Designing a minibinder against a Bacteroidota response regulator

The target is a DNA-binding response regulator from Bacteroidota, or possibly one domain of it. Its binding site is a largely nonpolar helical surface, bordered by acidic side chains and several loops.

Target sequence: MIQVLMVEDHPLVKEGIMAILADEEGINCAGHFYNGTDLLYRLKSFQPDVILMDIDLPDMNGLELCKQVKALYPAVCVVALSINNQAGIIKKMMENGASGYVLKDAAQHEITEAIRTVVKGKQYFSRSASLYLRKADTGKLPPLTRREKQVLEKIADGLTNPQIAEQLFVDVSTVNSHRKNMLAKFGVQNTAALIKLAIKENLI

The starting minibinder, 71 residues long: DEREEEKEKMKRFLERMFKSLVRRMFKRFEREKRRRKGGDPEDPEELEREYRRRFKKIYKIFIEEMREAKQ

Structure prediction before any mutation:
């Protein structure tokens, strides 16, 4: 049973994440705190396997909170939750000892996947967090394959999956696979976000 | 400008969280309702009233947080 504490100042986010974790076998949310001070006090008497830690806390800097927690309790894994997609912030959180970084735009299964990953001693980045780190390190996004570009251009032209499949002489399932692969490659949640990113970054 | 983009991201996240929470709550209600049909003596209407109260509480939280995110 993986023991999880959460520090999050938004009541709705707290309720939503607790509901997500309650549906997962082998994960227990052992407590929630609205601020870092109360988390630190609880840690004196109970150390979880994982802390889900919002970076934007009302009473202290979450980057410094992570550093302090890891200094005092090195065995506790920290998974950051944040809307902040800046590579510098992501890197600084990992430098301060976090084992995972999940952007709040991530799919909900990524939250539980992060928990299960970090307890095994591995790092976890949500798809979009990985993308922002790669862009910062290389100055560019992953390349499209020839087929992916063909599919993406036709989506941008307004064609349906069956129409794309017909024009490319493939099954509709193949078109769906290329969509799925591009969503994963670029860390976006849906085709609209994929097109927006592709236009912004001149991939099409 | 960056501050407005962060507000919009937070609003979308709150909406997704609310929808997910409501969906999970409804699934639990339906599962518990089936269990009670299977021999649980408790009044099914009492179960419905309990989940309505939970929904109203969550909806109030959602509205307040969305109001705060707009400012």
């Amino acid at each position: 049973m993986i023991q999880v504490l959460m520090v999050e100042d938004h009541p709705l986010v707290k309720e939503g994440i607790m509901a997500i974790l309650a549906d997962e076998e082998g994960i227990n949310c052992a407590g929630h705190f609205y601020n870092g001070t109360d988390l630190l006090y609880r840690l004196k008497s109970f150390q979880p396997d994982v802390i889900l830690m919002d970076i934007d806390l009302p009473d202290m800097n979450g980057l410094e909170l992570c550093k302090q927690v890891k200094a005092l309790y090195p065995a506790v894994c920290v998974v950051a939750l944040s809307i902040n997609n800046q590579a510098g912030i992501i890197k600084k959180m990992m430098e301060n000892g976090a084992s995972g970084y999940v952007l709040k735009d991530a799919a909900q299964h990524e939250i539980t996947e992060a928990i299960r990953t970090v307890v095994k001693g591995k790092q976890y980045f949500s798809r979009s967090a990985s993308l922002y780190l790669r862009k910062a390190d290389t100055g560019k996004l992953p390349p499209l394959t020839r087929r992916e570009k063909q599919v993406l251009e036709k989506i941008a032209d307004g064609l349906t999956n069956p129409q794309i499949a017909e024009q490319l002489f493939v099954d509709v399932s193949t078109v769906n696979s290329h969509r799925k692969n591009m969503l994963a490659k670029f860390g976006v949640q849906n085709t609209a976000a994929l097109i927006k990113l592709a236009i912004k970054e001149n991939l099409i | 400008d960056e501050r407005e983009e962060e507000k919009e991201k937070m609003k979308r996240f709150l909406e997704r969280m609310f929808k997910s929470l409501v969906r999970r709550m409804f699934k639990r209600f339906e599962r518990e309702k089936r269990r009670r049909k299977g021999g649980d003596p408790e009044d099914p209407e009492e179960l419905e009233r309990e989940y309505r109260r939970r929904f109203k509480k969550i909806y109030k939280i959602f509205i307040e947080e969305m109001r705060e995110a707009k400012q």

Binder helix 1 lies across the target stretch from His10 to Asp23 and also reaches target Ile83 and Lys104 to Gln108. Binder helix 2 meets the target around Pro11 and Leu12. All structures and effects on binding here are computational predictions, not measurements. Each step mutates the binder and is compared with the running best, initially the starting design.

1. Problem: Ser20 in binder helix 1 hydrogen-bonds to target Gln108. What does Ser20Arg do? Solution: It is predicted to diminish binding, so serine stays. The arginine lies against target Asp105 and bonds to the backbone of Asp105 and Ala106, but the Gln108 bond is gone, as is the bond from binder Arg16 to the target Lys104 backbone. A small polar residue may fit here with less disturbance.

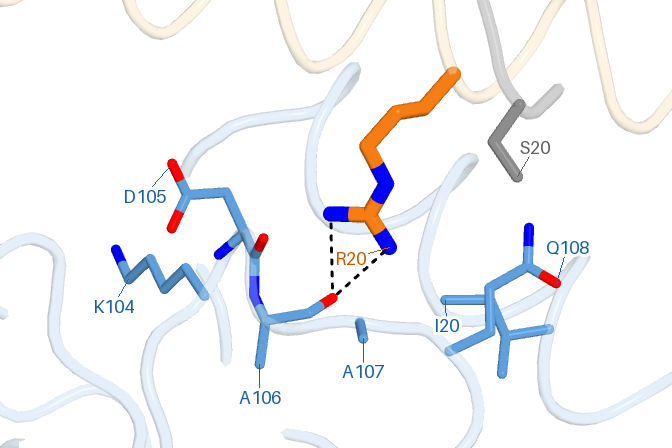
Ser20Arg near target Asp105, Ala106 and Gln108, with the old side chain gray, the new one orange and target residues blue. The close-ups each come from a single predicted structure, whose polar contacts are dashed; the text goes by what most predictions agree on, which may be fewer bonds.

2. Problem: Binder Ser20 bonds to target Gln108, Leu21 rests on target Glu15, and Ile61 covers target Pro11 and Leu12. How do Ser20Arg, Leu21Thr and Ile61Leu fare together? Solution: The variant ranks far worse and is dropped. It cannot be placed reliably on the target, so there are no new contacts to interpret. Ser20Arg, unfavorable alone, may contribute.

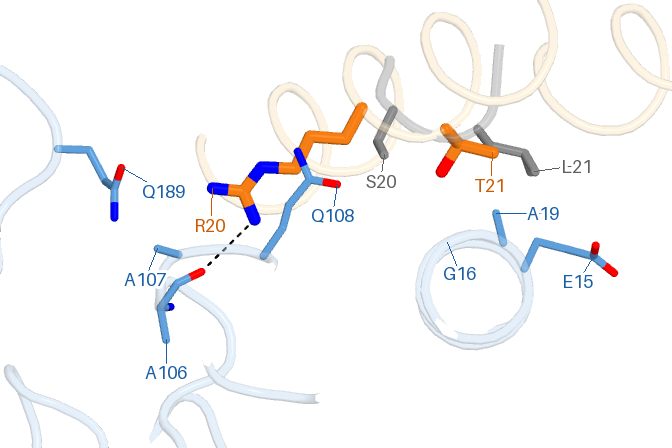
Leu21Thr and Ser20Arg beside target Glu15, Gly16 and Gln108.

3. Problem: Binder Glu6 leans against Ile83 in a target loop. What follows from Glu6Met? Solution: Predicted binding is about the same, and the mutation is not kept. Methionine touches target Ile83 and Asn84, but a nonpolar side chain apparently offers little advantage at this edge.

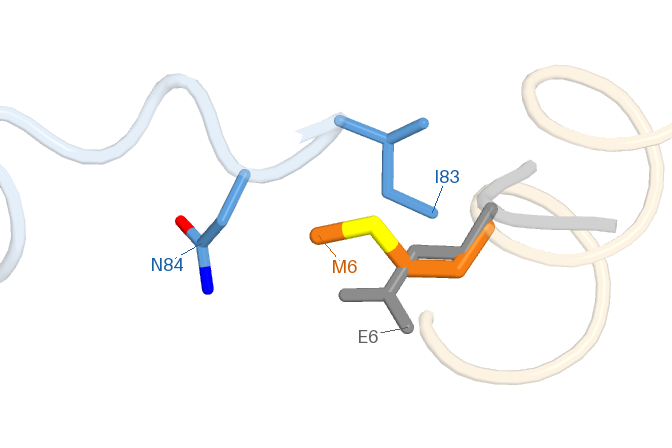
Glu6Met with target Ile83 and Asn84.

4. Problem: Binder Leu21 contacts target Glu15, while binder Glu68 has no lasting partner. Binder Arg24 lies over target Ala19 and Ile20, forms a salt bridge with Asp23 and hydrogen-bonds to Gln108. What comes of Leu21Thr, Arg24Leu and Glu68Arg? Solution: The variant ranks about level with the starting design, which stays. Thr21 meets target Gly16, Leu24 retains the nonpolar contacts, and Arg68 finds no steady partner. Binder Arg31 now pairs with target Asp23, perhaps compensating for the lost salt bridge.

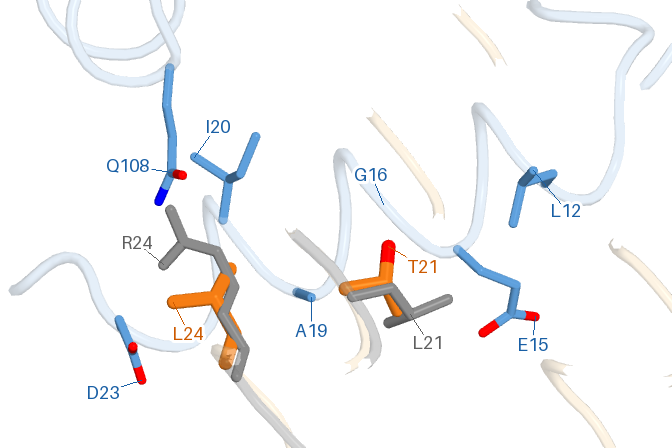
Arg24Leu and Leu21Thr with target Gly16, Ala19, Ile20 and Asp23.

5. Problem: Phe62 in binder helix 2 sits against target Leu12. What happens when Phe62Tyr adds a hydroxyl? Solution: This design is expected to be a far weaker binder and is set aside. Its placement is uncertain. The hydroxyl may be hard to accommodate among the present neighbors, though no contacts confirm this.

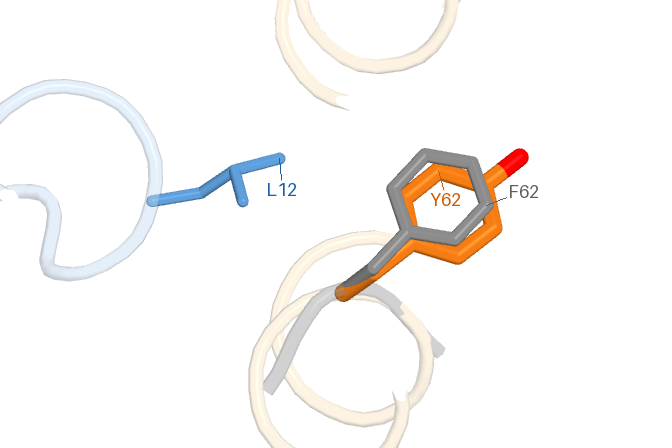
Phe62Tyr next to target Leu12.

6. Problem: Binder Met10 touches target His10, and Met17 covers target Gly16 and Ile20. Binder Glu65 lies along target His10 to Leu12, hydrogen-bonding to His10 and the Leu12 backbone. What is the effect of Met10Val, Met17Asn and Glu65Tyr? Solution: They are predicted to diminish binding greatly and are discarded. No dependable arrangement emerges. Shortening both methionines and replacing a carboxylate with a bulky ring could each hurt, but their effects cannot be separated.

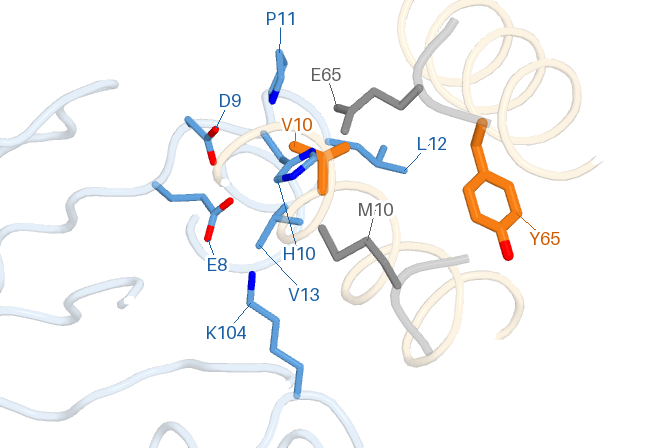
An overlay of Glu65Tyr and Met10Val around target His10, Pro11 and Leu12.

7. Problem: Binder Glu2 only grazes target Gln86, and Glu68 makes no stable contact. How do Glu2Tyr and Glu68Arg compare? Solution: The pair is predicted to boost binding and becomes the running best. Tyr2 still only brushes target Gln86 and Arg68 remains unpartnered, so the contacts do not explain the gain.

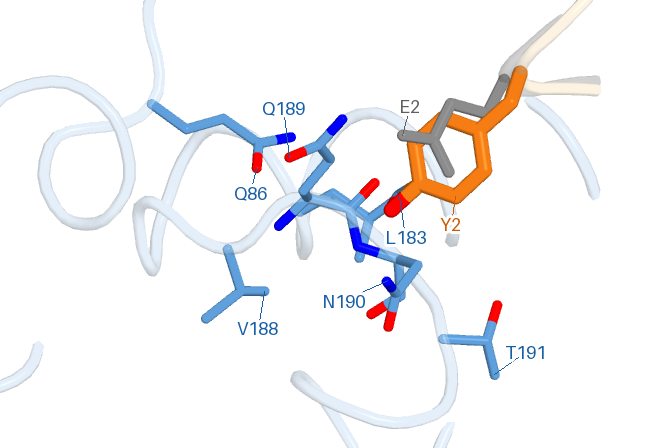
An overlay of Glu2Tyr near target Gln86 and Gln189.

8. Problem: Binder Lys9 makes glancing contact with target Ile83 and Asn85. What does Lys9Arg change? Solution: The design ranks better, and Arg9 is carried forward. It hydrogen-bonds to the backbone of target Ile83. Since the charge is unchanged, the benefit probably comes from arginine's longer reach and broader array of hydrogen-bond donors.

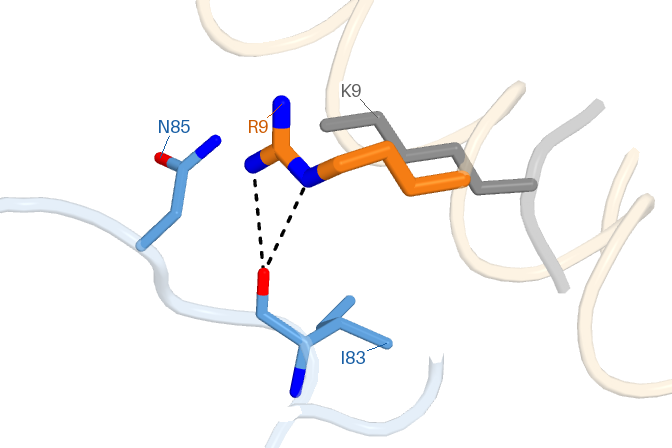
Lys9Arg beside target Ile83 and Asn85.

9. Problem: Binder Met17 lies on target Gly16 and Ile20, at the center of the site. How does Met17Phe fare? Solution: It is predicted to bind far worse, so methionine remains. The ring touches target Val13, Gly16, Ile17, Ile20 and Gln108, yet wider contact need not mean a better fit. Flexible methionine may follow the surface over glycine more comfortably than a rigid ring.

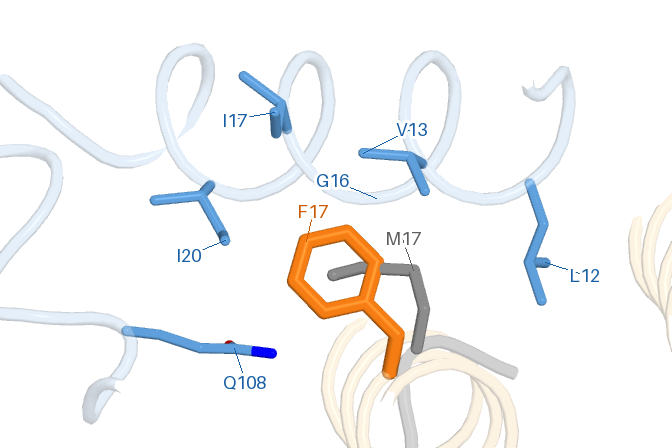
Met17Phe among target Val13, Gly16, Ile17 and Ile20.

10. Problem: Binder Glu6 touches target Ile83 and sits near the like charge of target Asp56. Leu14 contacts target Leu12, and Leu21 meets target Glu15 and Gly16. What results from Glu6Leu, Leu14Pro and Leu21Ile? Solution: The combination ranks far worse and is not retained. No trustworthy bound position is found. Proline is a plausible culprit because it interrupts a helix's backbone hydrogen bonds, but it is not tested alone.

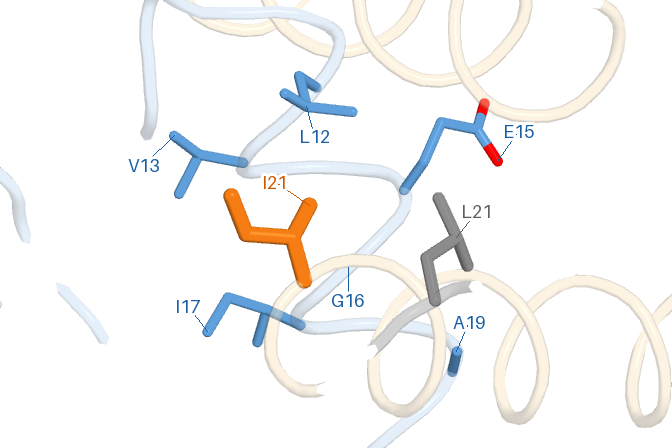
An overlay of Leu21Ile near target Glu15, Gly16 and Ala19.

11. Problem: In the running best, Tyr2 now rests on target Gln86. Binder Arg24 engages target Ala19, Ile20, Asp23 and Gln108, and binder Ile61 covers target Pro11 and Leu12. What about Tyr2Asn, Arg24Lys and Ile61Asn? Solution: A much weaker binder is expected, and the running best stands. Lys24 keeps target Ala19 and the Asp23 salt bridge but loses Ile20 and Gln108. Asn2 scarcely reaches target Gln86, and Asn61 only skims target Glu15. Lost nonpolar packing on both binder helices may account for the decline.

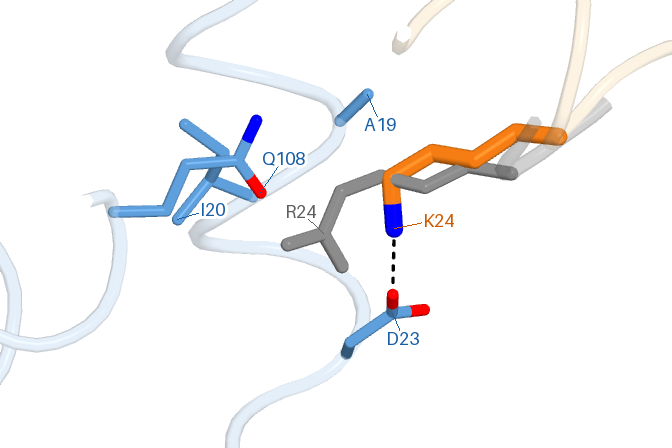
Arg24Lys with target Ala19, Ile20, Asp23 and Gln108.

12. Problem: Binder Arg16 lies against target Asp105. What does the shorter side chain of Arg16Asn do? Solution: The ranking is essentially unchanged, and arginine stays. Asn16 leaves target Asp105 and only faintly touches Gln108, suggesting that the original contact contributes little.

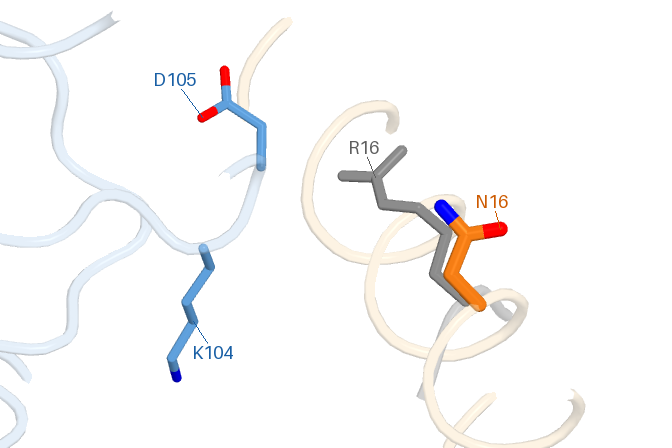
Arg16Asn near target Lys104 and Asp105.

13. Problem: In binder helix 2, Ile61 contacts target Pro11 and Leu12, and Phe62 also meets that leucine. Binder Glu65 rests on target His10 and Leu12, bonding to the histidine and the leucine backbone. How do Ile61Leu, Phe62Tyr and Glu65Asp fare? Solution: Together they are predicted to boost binding, and all three are kept. They preserve that packing and the backbone bond, though the hydrogen bond to target His10 disappears. Binder Arg68 now touches target His10 and bonds to the target Asp9 backbone. The shorter aspartate or the reshaped residue 61 may let the helix settle differently, accommodating a tyrosine that is unfavorable alone in step 5. No single mutation can take the credit.

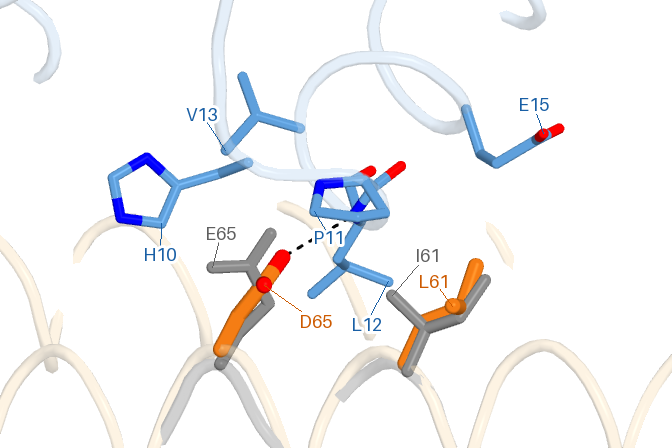
An overlay of Glu65Asp and Ile61Leu at target His10, Pro11 and Leu12.

14. Problem: Binder Arg16 now bonds to the backbone of target Lys104 as well as touching Asp105. What does Arg16Asn do in this setting? Solution: Predicted binding again holds steady, and the mutation is not adopted. Asn16 gives up both contacts and merely brushes target Gln108, so the backbone bond also seems dispensable.

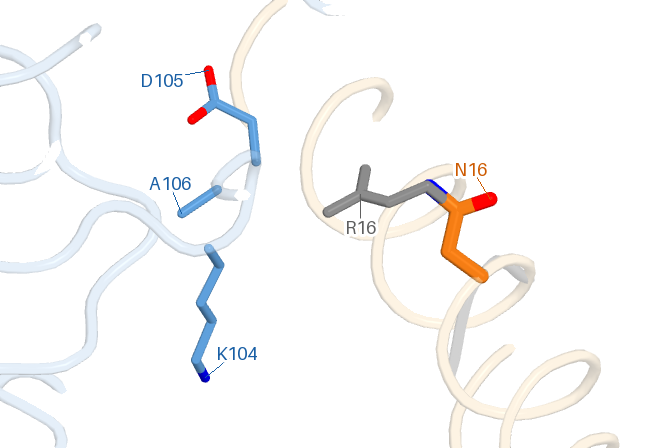
Arg16Asn with target Lys104, Asp105 and Ala106.

15. Problem: Binder Arg16 contacts target Lys104 and Asp105, Met17 covers target Gly16 and Ile20, and Ser20 bonds to target Gln108. What follows from Arg16Asn, Met17Phe and Ser20Arg? Solution: The variant is predicted to bind worse and is dropped. Asn16 has no lasting partner, Phe17 meets target Leu12, Val13 and Gly16, and Arg20 bonds to the target Asp105 backbone. Binder Lys57 gains a salt bridge to target Glu15. The mutations at 17 and 20 are the likelier causes, since each ranks worse alone.

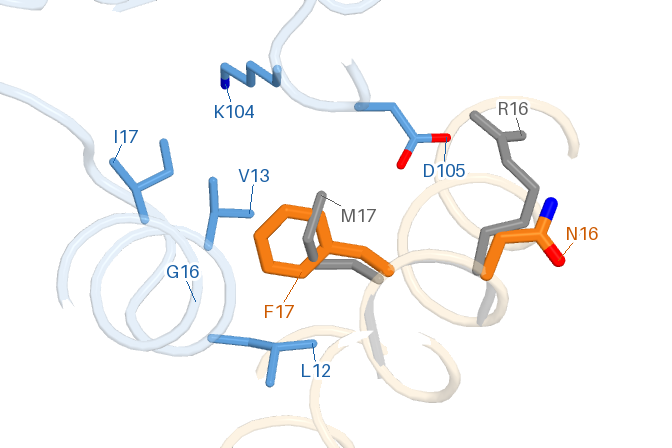
An overlay of Met17Phe and Arg16Asn near target Val13, Gly16, Lys104 and Asp105.

16. Problem: Binder Met17 sits on target Gly16 and Ile20, while binder Arg24 spans target Ala19, Ile20, Asp23 and Gln108. How does Met17Phe combine with Arg24Leu? Solution: The pair ranks worse, leaving the running best in place. Phe17 adds contacts with target Leu12 and Val13, Leu24 keeps only target Ala19, and binder Arg31 pairs with target Asp23. Binder Met10 and Leu14 lose target His10 and Leu12, respectively, so the ring may be unsettling the packing along helix 1.

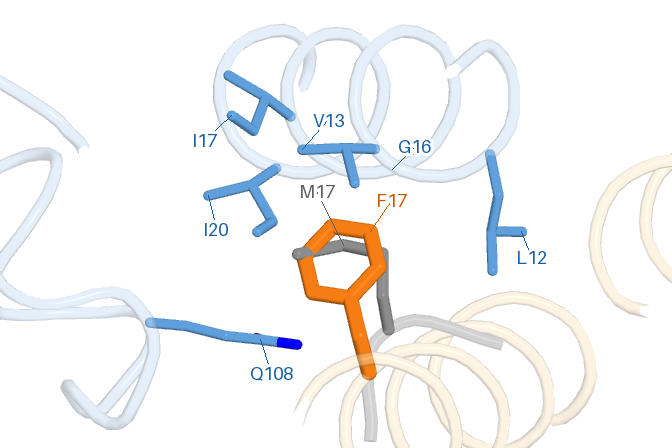
Met17Phe with target Leu12, Val13, Gly16 and Ile20.

17. Problem: Binder Tyr2 leans on target Gln86. What does Tyr2Asn do alone? Solution: The variant is expected to bind about equally well, and tyrosine stays. Asn2 hardly reaches target Gln86, which suggests that the ring is optional and that the decline in step 11 owes more to the other two mutations.

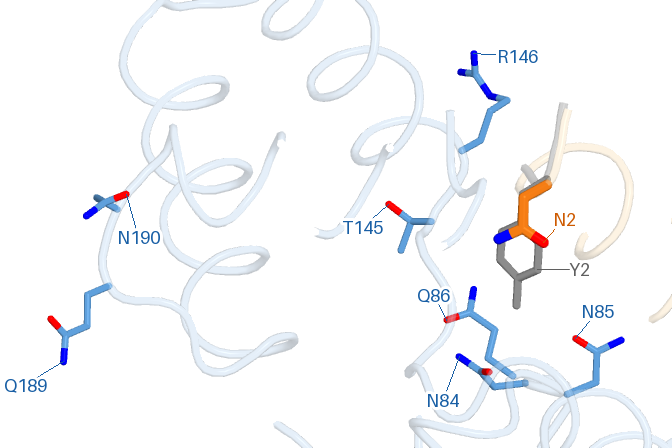
Tyr2Asn near target Asn84, Asn85 and Gln86.

The overall best is the design from step 13, carrying Glu2Tyr, Lys9Arg, Ile61Leu, Phe62Tyr, Glu65Asp and Glu68Arg. It ranks far better than the starting design, and its interface is predicted with confidence.

Final sequence: DYREEEKERMKRFLERMFKSLVRRMFKRFEREKRRRKGGDPEDPEELEREYRRRFKKIYKLYIEDMRRAKQ

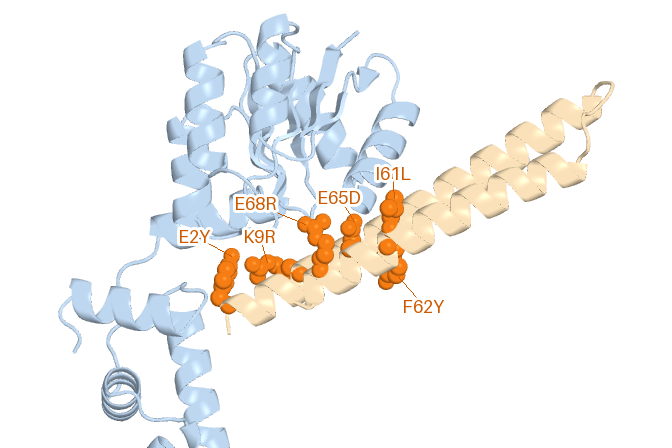
The final complex, with the target pale blue, the binder pale orange and side chains that differ from the start as orange spheres.

For this target, the predictions favor a nonpolar center with polar contacts around it. Binder Leu14, Phe18, Leu61 and Tyr62 surround target Leu12. Binder Met10 covers target His10 and Ile83, Phe13 meets target Val13 and Lys104, and Leu21 lies on target Glu15 and Gly16. Over target Gly16 and Ile20, flexible methionine is the preferred residue among those tried at binder position 17.

At the rim, they favor arginine at binder position 9, reaching the target Ile83 backbone, and small, polar serine at 20, bonding to target Gln108. Target Asp23 pairs with binder Arg24, though Arg31 may substitute. On helix 2, Leu61, Tyr62 and Asp65 are favored as a set, with Asp65 bonding to the target Leu12 backbone and Arg68 forming a salt bridge and a backbone bond with target Asp9. Binder positions 2, 6 and 16 appear more tolerant.

The predictions argue against phenylalanine at binder position 17, arginine at 20, and tyrosine at 62 without the accompanying changes. Proline at 14 and asparagine at 61 also look best avoided, although that evidence comes only from combined mutations.